Researcher: The target is a Staphylococcus single-stranded DNA-binding protein. Where on it does this 84-residue minibinder sit?

Target: MNNINHFQAVGIINRPPSFYEKEESYFVTFTVAVTREYLSKKQKPITDYLNCKAFGNIALQIHETIQEGITVAISGQIQTRRYIHNDEKRYATELLVSQISPIGAVTIESNTDEFNDE

Starting binder: GSAEDERQARRLERLVERNGGELTRFEEMAMDFYADAREKGDEELAARLLADLAKSDPDLAEMVARMSPRAIKIVLRRRGVPVN

Here is the predicted structure of the unmutated complex.
């Protein structure tokens, strides 16, 4: 098999995920902000905002454990959606997330602030 | 009425065919949840679902926003989505 479609990214959840539930069907949409290793011509960071979605138990896990502001590792499948807008074919790229893990999460209730020396 | 629901359903079907003939799982679920939110009068949930749908396909979202919940469910049923 030579067909591989898989992505991995590490980035920040920059807004609260949008969670939807009906009976036992779940889905979530969210954005992961990933800063590139190189700077712009104005010496500023460049950030990619990855449009992510998840369904089922992963969506429920995200709703229960993932908050705005944390760093996560995500992996899954790249998907595209073809549509017609203004008589032109367009392609939307969306990331189907199948695995998500917090990285270096900081609990606000802690009296030890591992990030306060910035 | 029922005739208007059928006309709306046909309009949506033509848009889907123009886009390649398939609704994605996300689109199916968002449309189903949106129709239910409309029937319950949950305007905030309906608005959030439309906003998310518009990120994927703004013309689809605009059409869905103008449809009755029953017309939306007709299209979903015809495409094999379990709805009630």
């Amino acid at each position: 098999m030579n067909n591989i479609n898989h992505f991995q990214a590490v980035g920040i959840i920059n807004r609260p995920p949008s969670f939807y539930e009906k009976e036992e069907s779940y889905f979530v949409t969210f954005t992961v902000a990933v800063t590139r290793e190189y700077l712009s011509k104005k010496q500023k960071p460049i950030t990619d905002y990855l449009n992510c979605k998840a369904f089922g138990n992963i969506a429920l896990q995200i709703h229960e454990t993932i908050q705005e502001g944390i760093t996560v590792a995500i992996s899954g499948q790249i998907q595209t959606r073809r549509y017609i807008h203004n008589d032109e074919k367009r392609y939307a790229t969306e990331l189907l997330v199948s695995q998500i893990s917090p990285i270096g999460a900081v609990t606000i209730e802690s009296n030890t602030d591992e990030f306060n020396d910035e | 009425g029922s005739a208007e629901d059928e006309r709306q359903a046909r309009r949506l079907e033509r848009l889907v065919e123009r886009n390649g003939g398939e609704l994605t799982r996300f689109e199916e679920m968002a449309m189903d949840f949106y129709a239910d939110a409309r029937e319950k009068g949950d305007e905030e949930l309906a608005a959030r679902l439309l906003a998310d749908l518009a990120k994927s396909d703004p013309d689809l979202a605009e059409m869905v926003a103008r449809m009755s919940p029953r017309a939306i469910k007709i299209v979903l049923r015809r495409r094999g989505v379990p709805v009630n």

Modeller: Its helices lie against the target's strands and loops, meeting aromatic side chains at Tyr20, Phe27 and Phe55 and charged ones at Lys22, Arg81 and Glu94. All structures and binding outcomes here are computed estimates, not measurements.

Researcher: Each round is compared with the reference, the best design so far. What does the binder mutation D32Y do?

Modeller: It ranks far lower. Asp32 forms a salt bridge with target Lys22, which neutral tyrosine cannot replace. That may contribute, but the variant has no reliable placement to inspect.

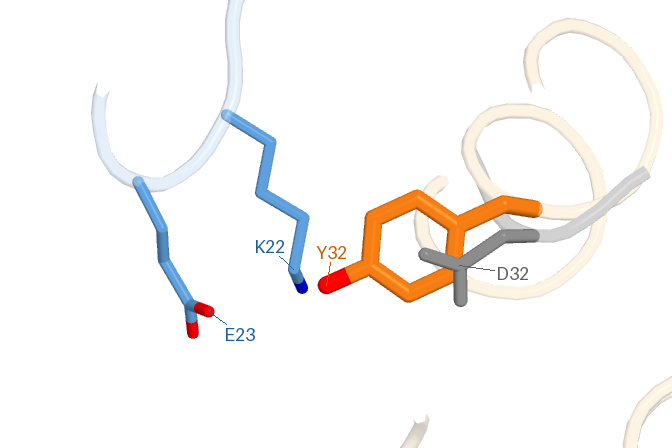
D32Y beside target Lys22 and Glu23, with the old side chain gray, the new one orange and target residues blue. Dashes in these pictures mark polar contacts in a single prediction; a bond that most other predictions lack is treated as absent in the text.

Researcher: What about R48K, in the third helix?

Modeller: It is predicted to be neutral. Lysine keeps the positive charge, the packing against target Tyr20 and the hydrogen bond from the binder's backbone to that residue.

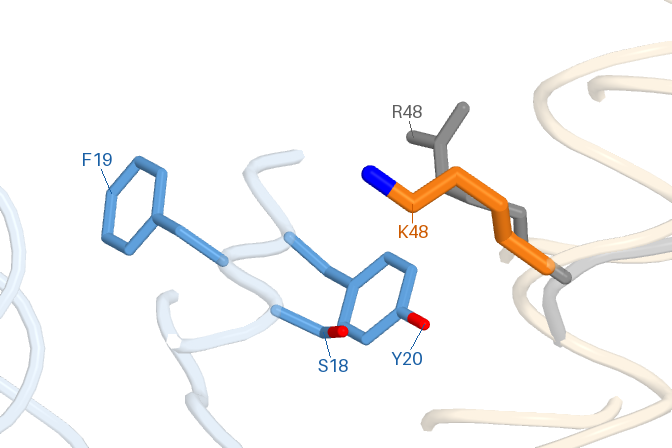
R48K with target Ser18, Phe19 and Tyr20.

Researcher: And D52E, along the same helix?

Modeller: The modelled interface improves, making this the reference. Both acids touch and hydrogen-bond to target Tyr20 and Thr29. Glutamate's extra carbon may allow a more comfortable reach, though the contacts don't explain the gain. Elsewhere, binder Asp36 loses its salt bridge to target Lys22, and the backbones of binder Glu22 and Arg48 lose hydrogen bonds.

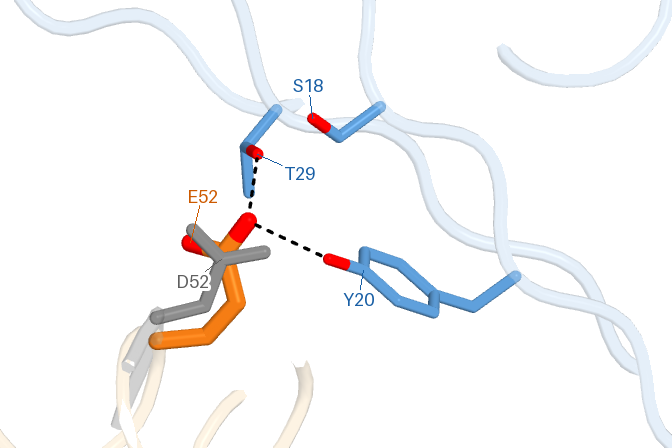
D52E with target Ser18, Tyr20 and Thr29.

Researcher: How does nearby L49F fare?

Modeller: It brings a large predicted loss. Leu49 rests against target Tyr20 and Phe27. A bulkier, rigid ring may not fit there, although the variant's position is too uncertain to show a clash.

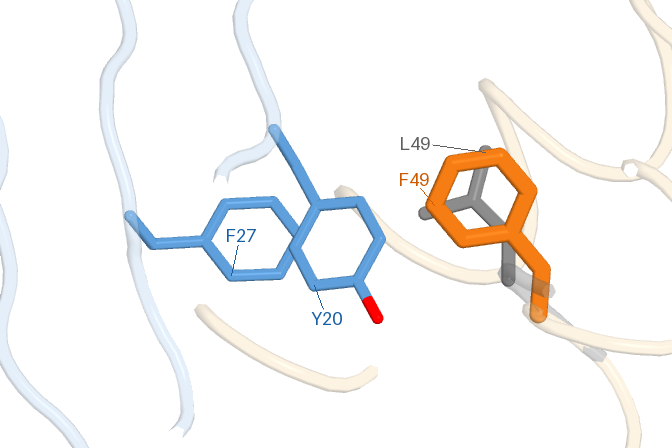
L49F with target Tyr20 and Phe27.

Researcher: What happens with E52M?

Modeller: The modelled interface deteriorates sharply, leaving no dependable arrangement. Methionine has similar length but lacks the carboxylate that accepts hydrogen bonds from target Tyr20 and Thr29. Their hydroxyls appear to want a polar partner.

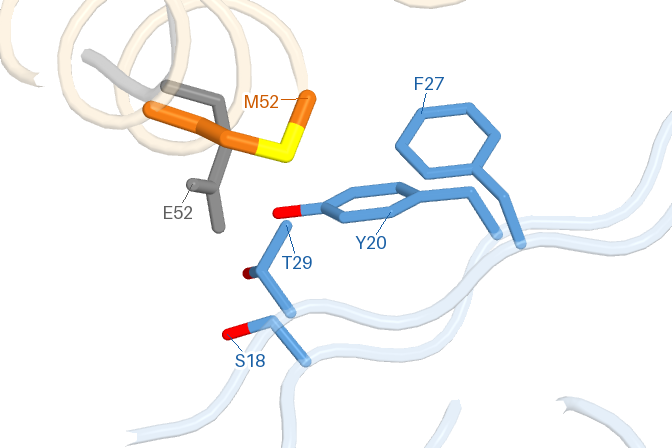
E52M with target Ser18, Tyr20, Phe27 and Thr29.

Researcher: And D59Q, in the fourth helix?

Modeller: The ranking hardly moves. Asp59 touches and hydrogen-bonds to target His85, whereas glutamine only grazes target Ile84. Binder Arg18 gains a salt bridge to target Asp87, so the lost bond may be either offset or unimportant.

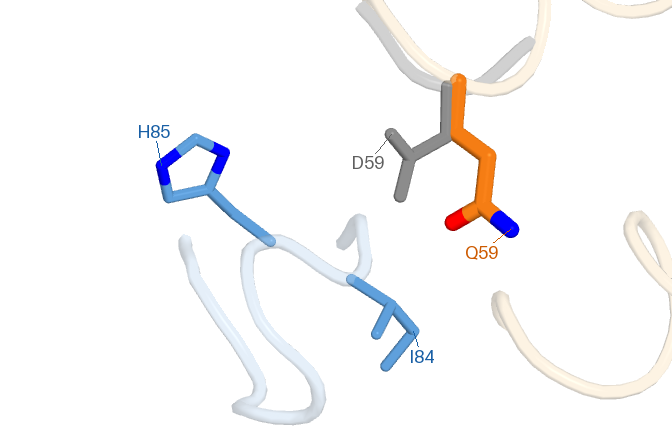
D59Q with target Ile84 and His85.

Researcher: What does S56H do at the end of the third helix?

Modeller: It is predicted to be beneficial, and joins D52E in the reference. Ser56 only brushes target Arg81, Tyr83 and Ala92. Histidine lies against target Arg81, hydrogen-bonds to it through both backbone and side chain, and also bonds to target Glu94. Its ring can donate and accept hydrogen bonds, which plausibly suits these oppositely charged neighbours. Binder Glu27 loses its salt bridge to target Arg81, while binder Arg18 gains one to target Asp87.

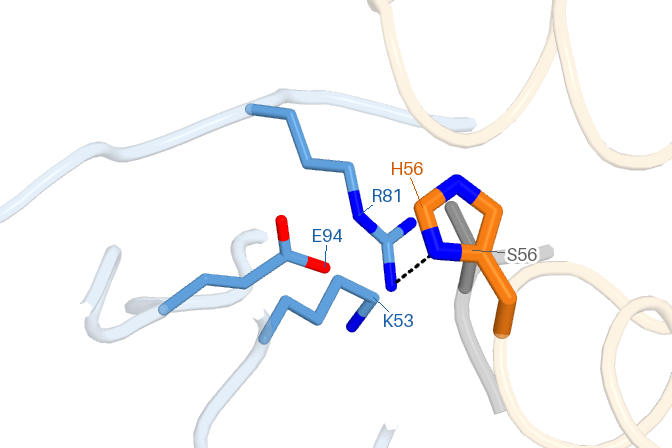
S56H with target Lys53, Arg81 and Glu94.

Researcher: How does H56N compare?

Modeller: It ranks much lower. Asparagine keeps the hydrogen bond to target Glu94 but gives up the bonds and packing with target Arg81, perhaps because it is too short to engage both. Binder Glu27 and Asp36 recover their salt bridges, while binder Arg18 loses its own and binder Pro58 leaves target His85.

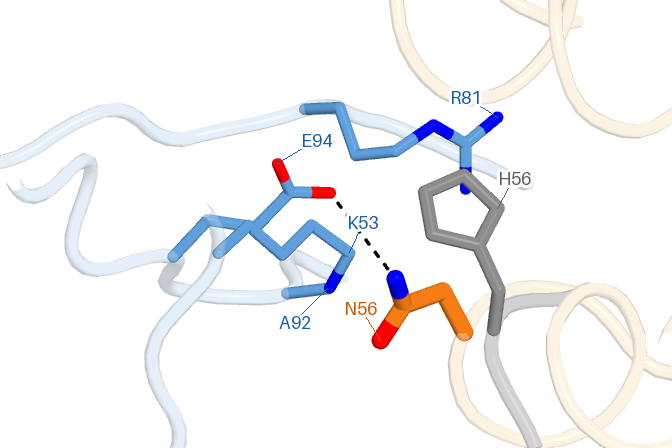
H56N with target Lys53, Arg81, Ala92 and Glu94.

Researcher: What about M29Y, in the second helix?

Modeller: That is a predicted loss. Met29 fits against target Ser25, Tyr26, Phe27 and Phe55. Tyrosine keeps the aromatic neighbours but loses Ser25, and binder Arg18's salt bridge disappears. A flexible chain may follow this surface better than a flat ring.

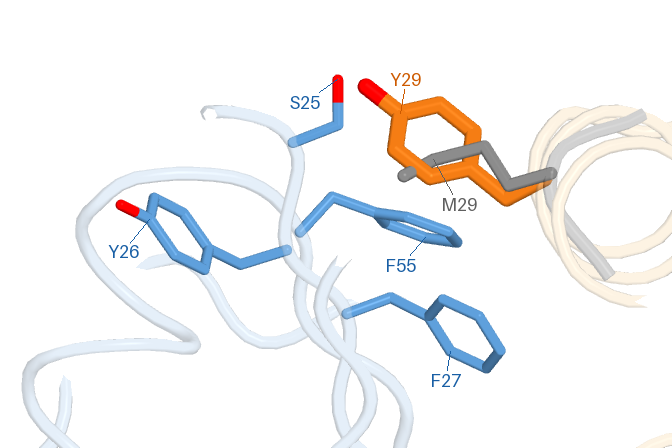
M29Y with target Ser25, Tyr26, Phe27 and Phe55.

Researcher: And D32W?

Modeller: It ranks lower. Tryptophan still touches target Lys22 but cannot pair with its charge. Binder Asp36 takes up a salt bridge there, while binder Lys40 brings a like charge close. Together with D32Y, this suggests an acid suits the position better than an aromatic ring.

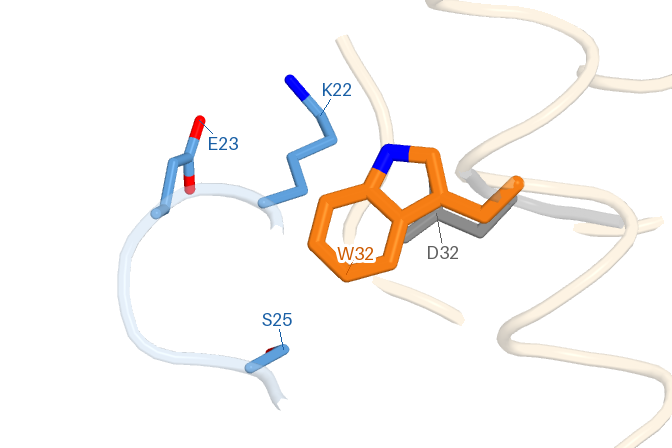
D32W with target Lys22, Glu23 and Ser25.

Researcher: What does R25G do, early in that helix?

Modeller: It is predicted to be strongly deleterious. Arg25 lies against target Phe55, which glycine scarcely reaches, and glycine may also loosen the helix. Target Arg81 trades its hydrogen bonds with binder His56 for salt bridges with binder Glu27 and Asp57, and binder Arg18 loses its bridge.

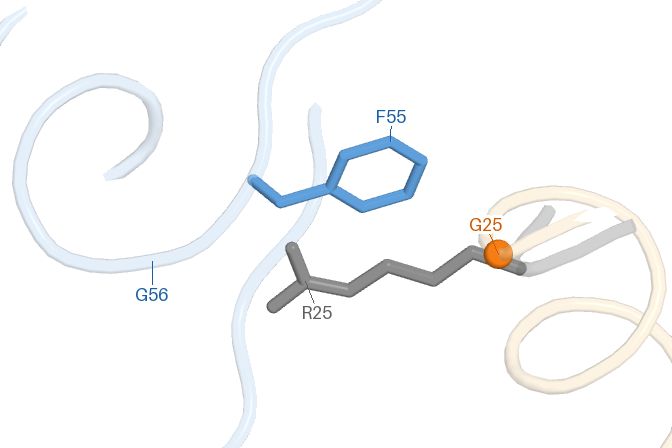
R25G with target Phe55 and Gly56.

Researcher: How does D59H rank?

Modeller: About level with the reference. Histidine only skims target Ile84, and target His85 loses its contacts with binder positions 58 and 59. Those contacts therefore look dispensable.

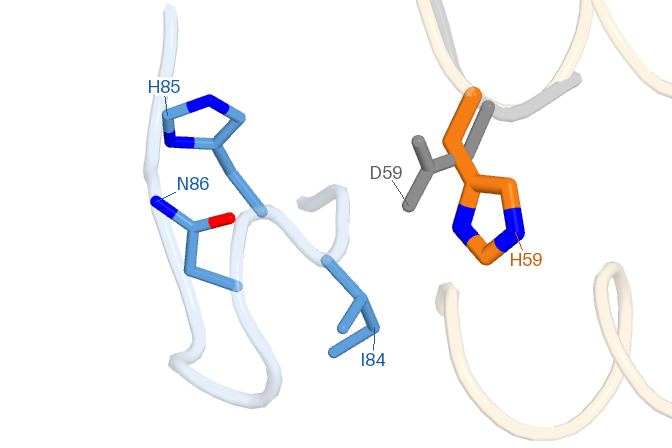
D59H with target Ile84, His85 and Asn86.

Researcher: What happens with H56Y?

Modeller: The modelled interface deteriorates. Tyrosine contacts target Arg81 and Glu94 and keeps the backbone hydrogen bond to Arg81, but histidine's side-chain bonds to both are gone. Filling the space with a ring seems insufficient without well-placed polar atoms.

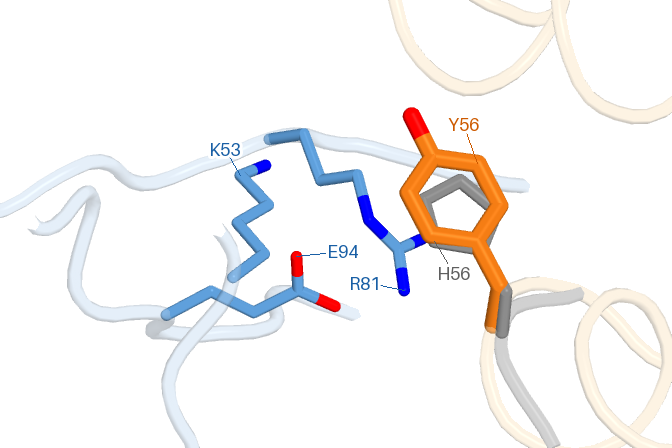
H56Y with target Lys53, Arg81 and Glu94.

Researcher: And D57N, in the adjoining loop?

Modeller: The prediction is essentially unchanged. Similarly shaped asparagine still rests on target Tyr83, so the charge appears unnecessary. Binder His56 loses its bond to target Glu94, suggesting that its hold on target Arg81 matters more.

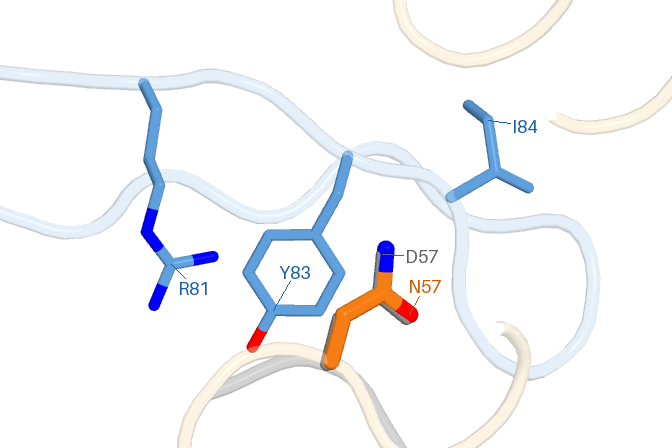
D57N with target Arg81, Tyr83 and Ile84.

Researcher: What about D59E?

Modeller: It is predicted to be neutral. The longer acid exchanges the contacts with target His85 for a hydrogen bond to the backbone of target Asn86. The reference keeps Asp59.

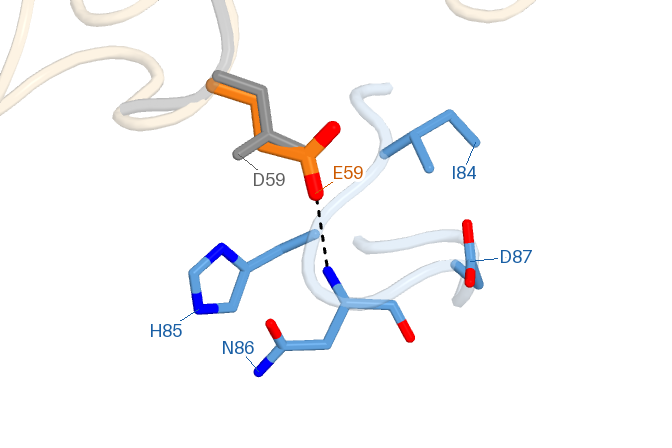
D59E with target Ile84, His85, Asn86 and Asp87.

Researcher: How does F26G fare, in the second helix?

Modeller: The predicted loss is large, and the binder cannot be placed reliably. Phe26 nestles against target Phe27, Lys53 and Phe55. Glycine removes the whole side chain, probably leaving that patch uncovered and weakening the helix.

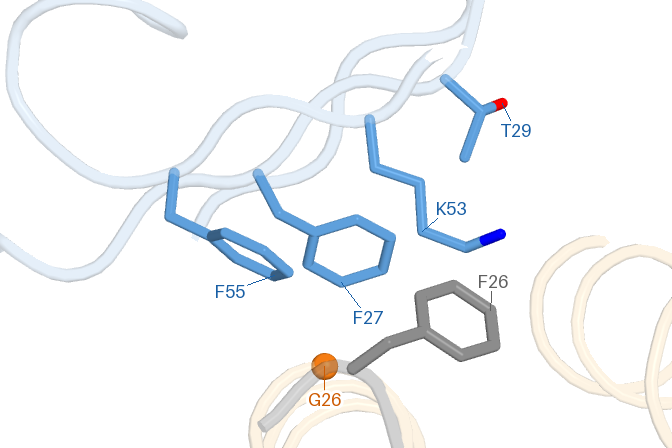
F26G overlaid on the reference's pose, with target Phe27, Thr29, Lys53 and Phe55.

Researcher: And F26T?

Modeller: It ranks lower than the reference. Threonine still reaches target Phe27 but misses Lys53 and Phe55, and a new hydrogen bond from binder Arg48 to the backbone of target Phe19 does not make up the difference. The patch seems to need a broad hydrophobic side chain.

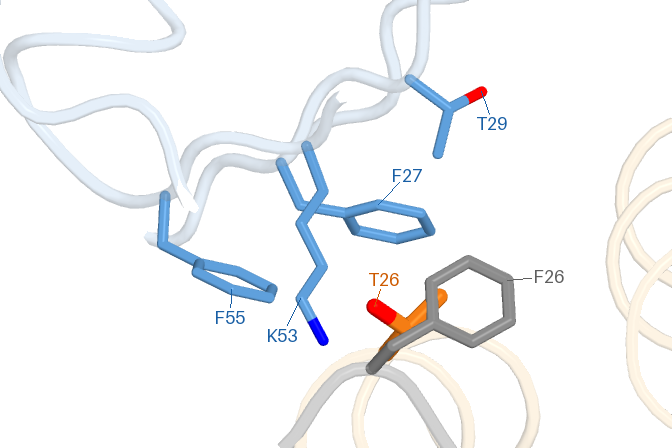
F26T with target Phe27, Thr29, Lys53 and Phe55.

Researcher: What does G20Q do in the loop after the first helix?

Modeller: It ranks about the same and is not kept. Glycine hardly meets target Arg82, whereas glutamine hydrogen-bonds to that residue's backbone and leans on target Arg81. Binder Asn19 also gains a backbone bond to Arg82. Added contacts need not bring a predicted gain, perhaps because ordering a flexible side chain has a cost.

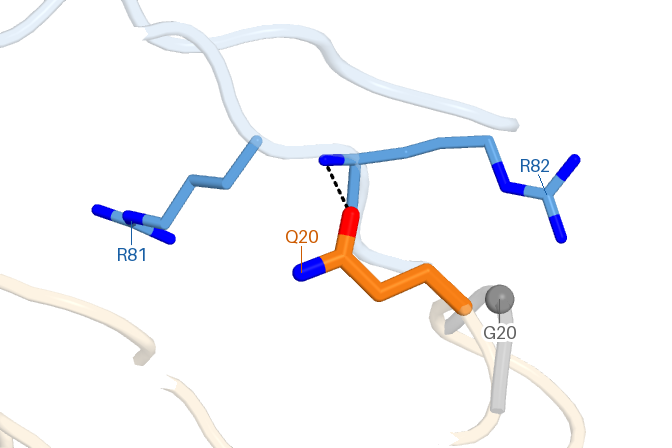
G20Q with target Arg81 and Arg82.

Researcher: And R25Y?

Modeller: The modelled interface deteriorates greatly. Tyrosine lies against target Phe55 as arginine does, so the contacts don't explain the drop. Arginine's charge or flexible reach may matter, since glycine lacks both too.

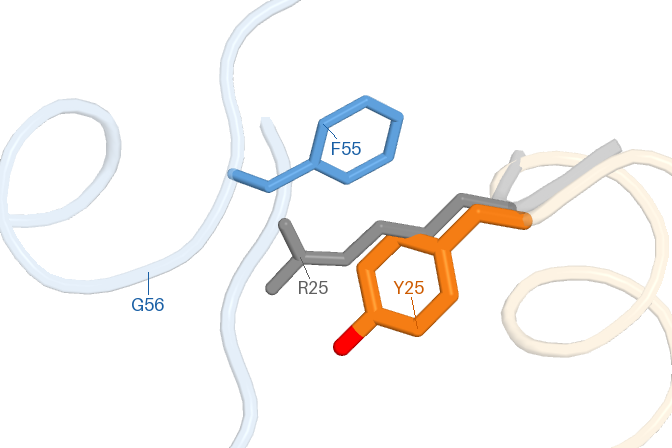
R25Y with target Phe55 and Gly56.

Researcher: Which design comes out best overall?

Modeller: D52E/S56H, which ranks far higher than the start and has a confidently predicted interface.

Its sequence: GSAEDERQARRLERLVERNGGELTRFEEMAMDFYADAREKGDEELAARLLAELAKHDPDLAEMVARMSPRAIKIVLRRRGVPVN

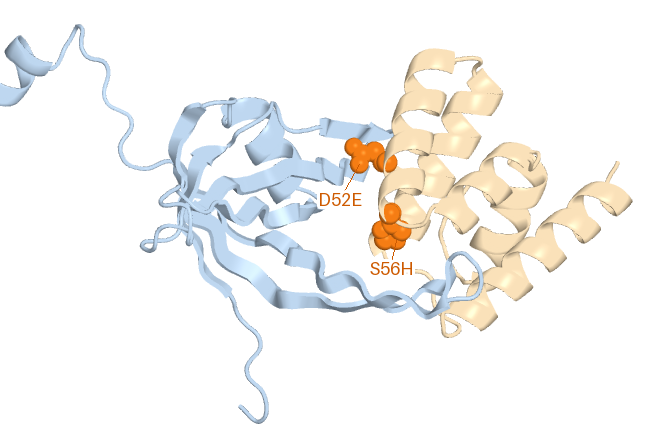
The whole complex, with the target pale blue, the binder pale orange and the D52E/S56H side chains as orange spheres.

Researcher: So what does this target want from a binder?

Modeller: The predictions favor hydrophobic cover for target Tyr20, Phe27 and Phe55, supplied by the binder's broad Phe26, flexible Met29 and compact Leu49, with Arg25 alongside. Binder Phe33 also sits there, though no round tests it. Around that patch they favor well-matched polar groups: binder Asp32 for target Lys22, binder Glu52 for target Tyr20 and Thr29, and binder His56 for target Arg81 and Glu94.

They disfavor shrinking binder Phe26, replacing Arg25 with glycine or tyrosine, putting aromatic rings at 29, 32 or 49, making 52 nonpolar, or exchanging His56 for asparagine or tyrosine. Binder positions 20, 48, 57 and 59 tolerate the mutations tried, with no predicted gain.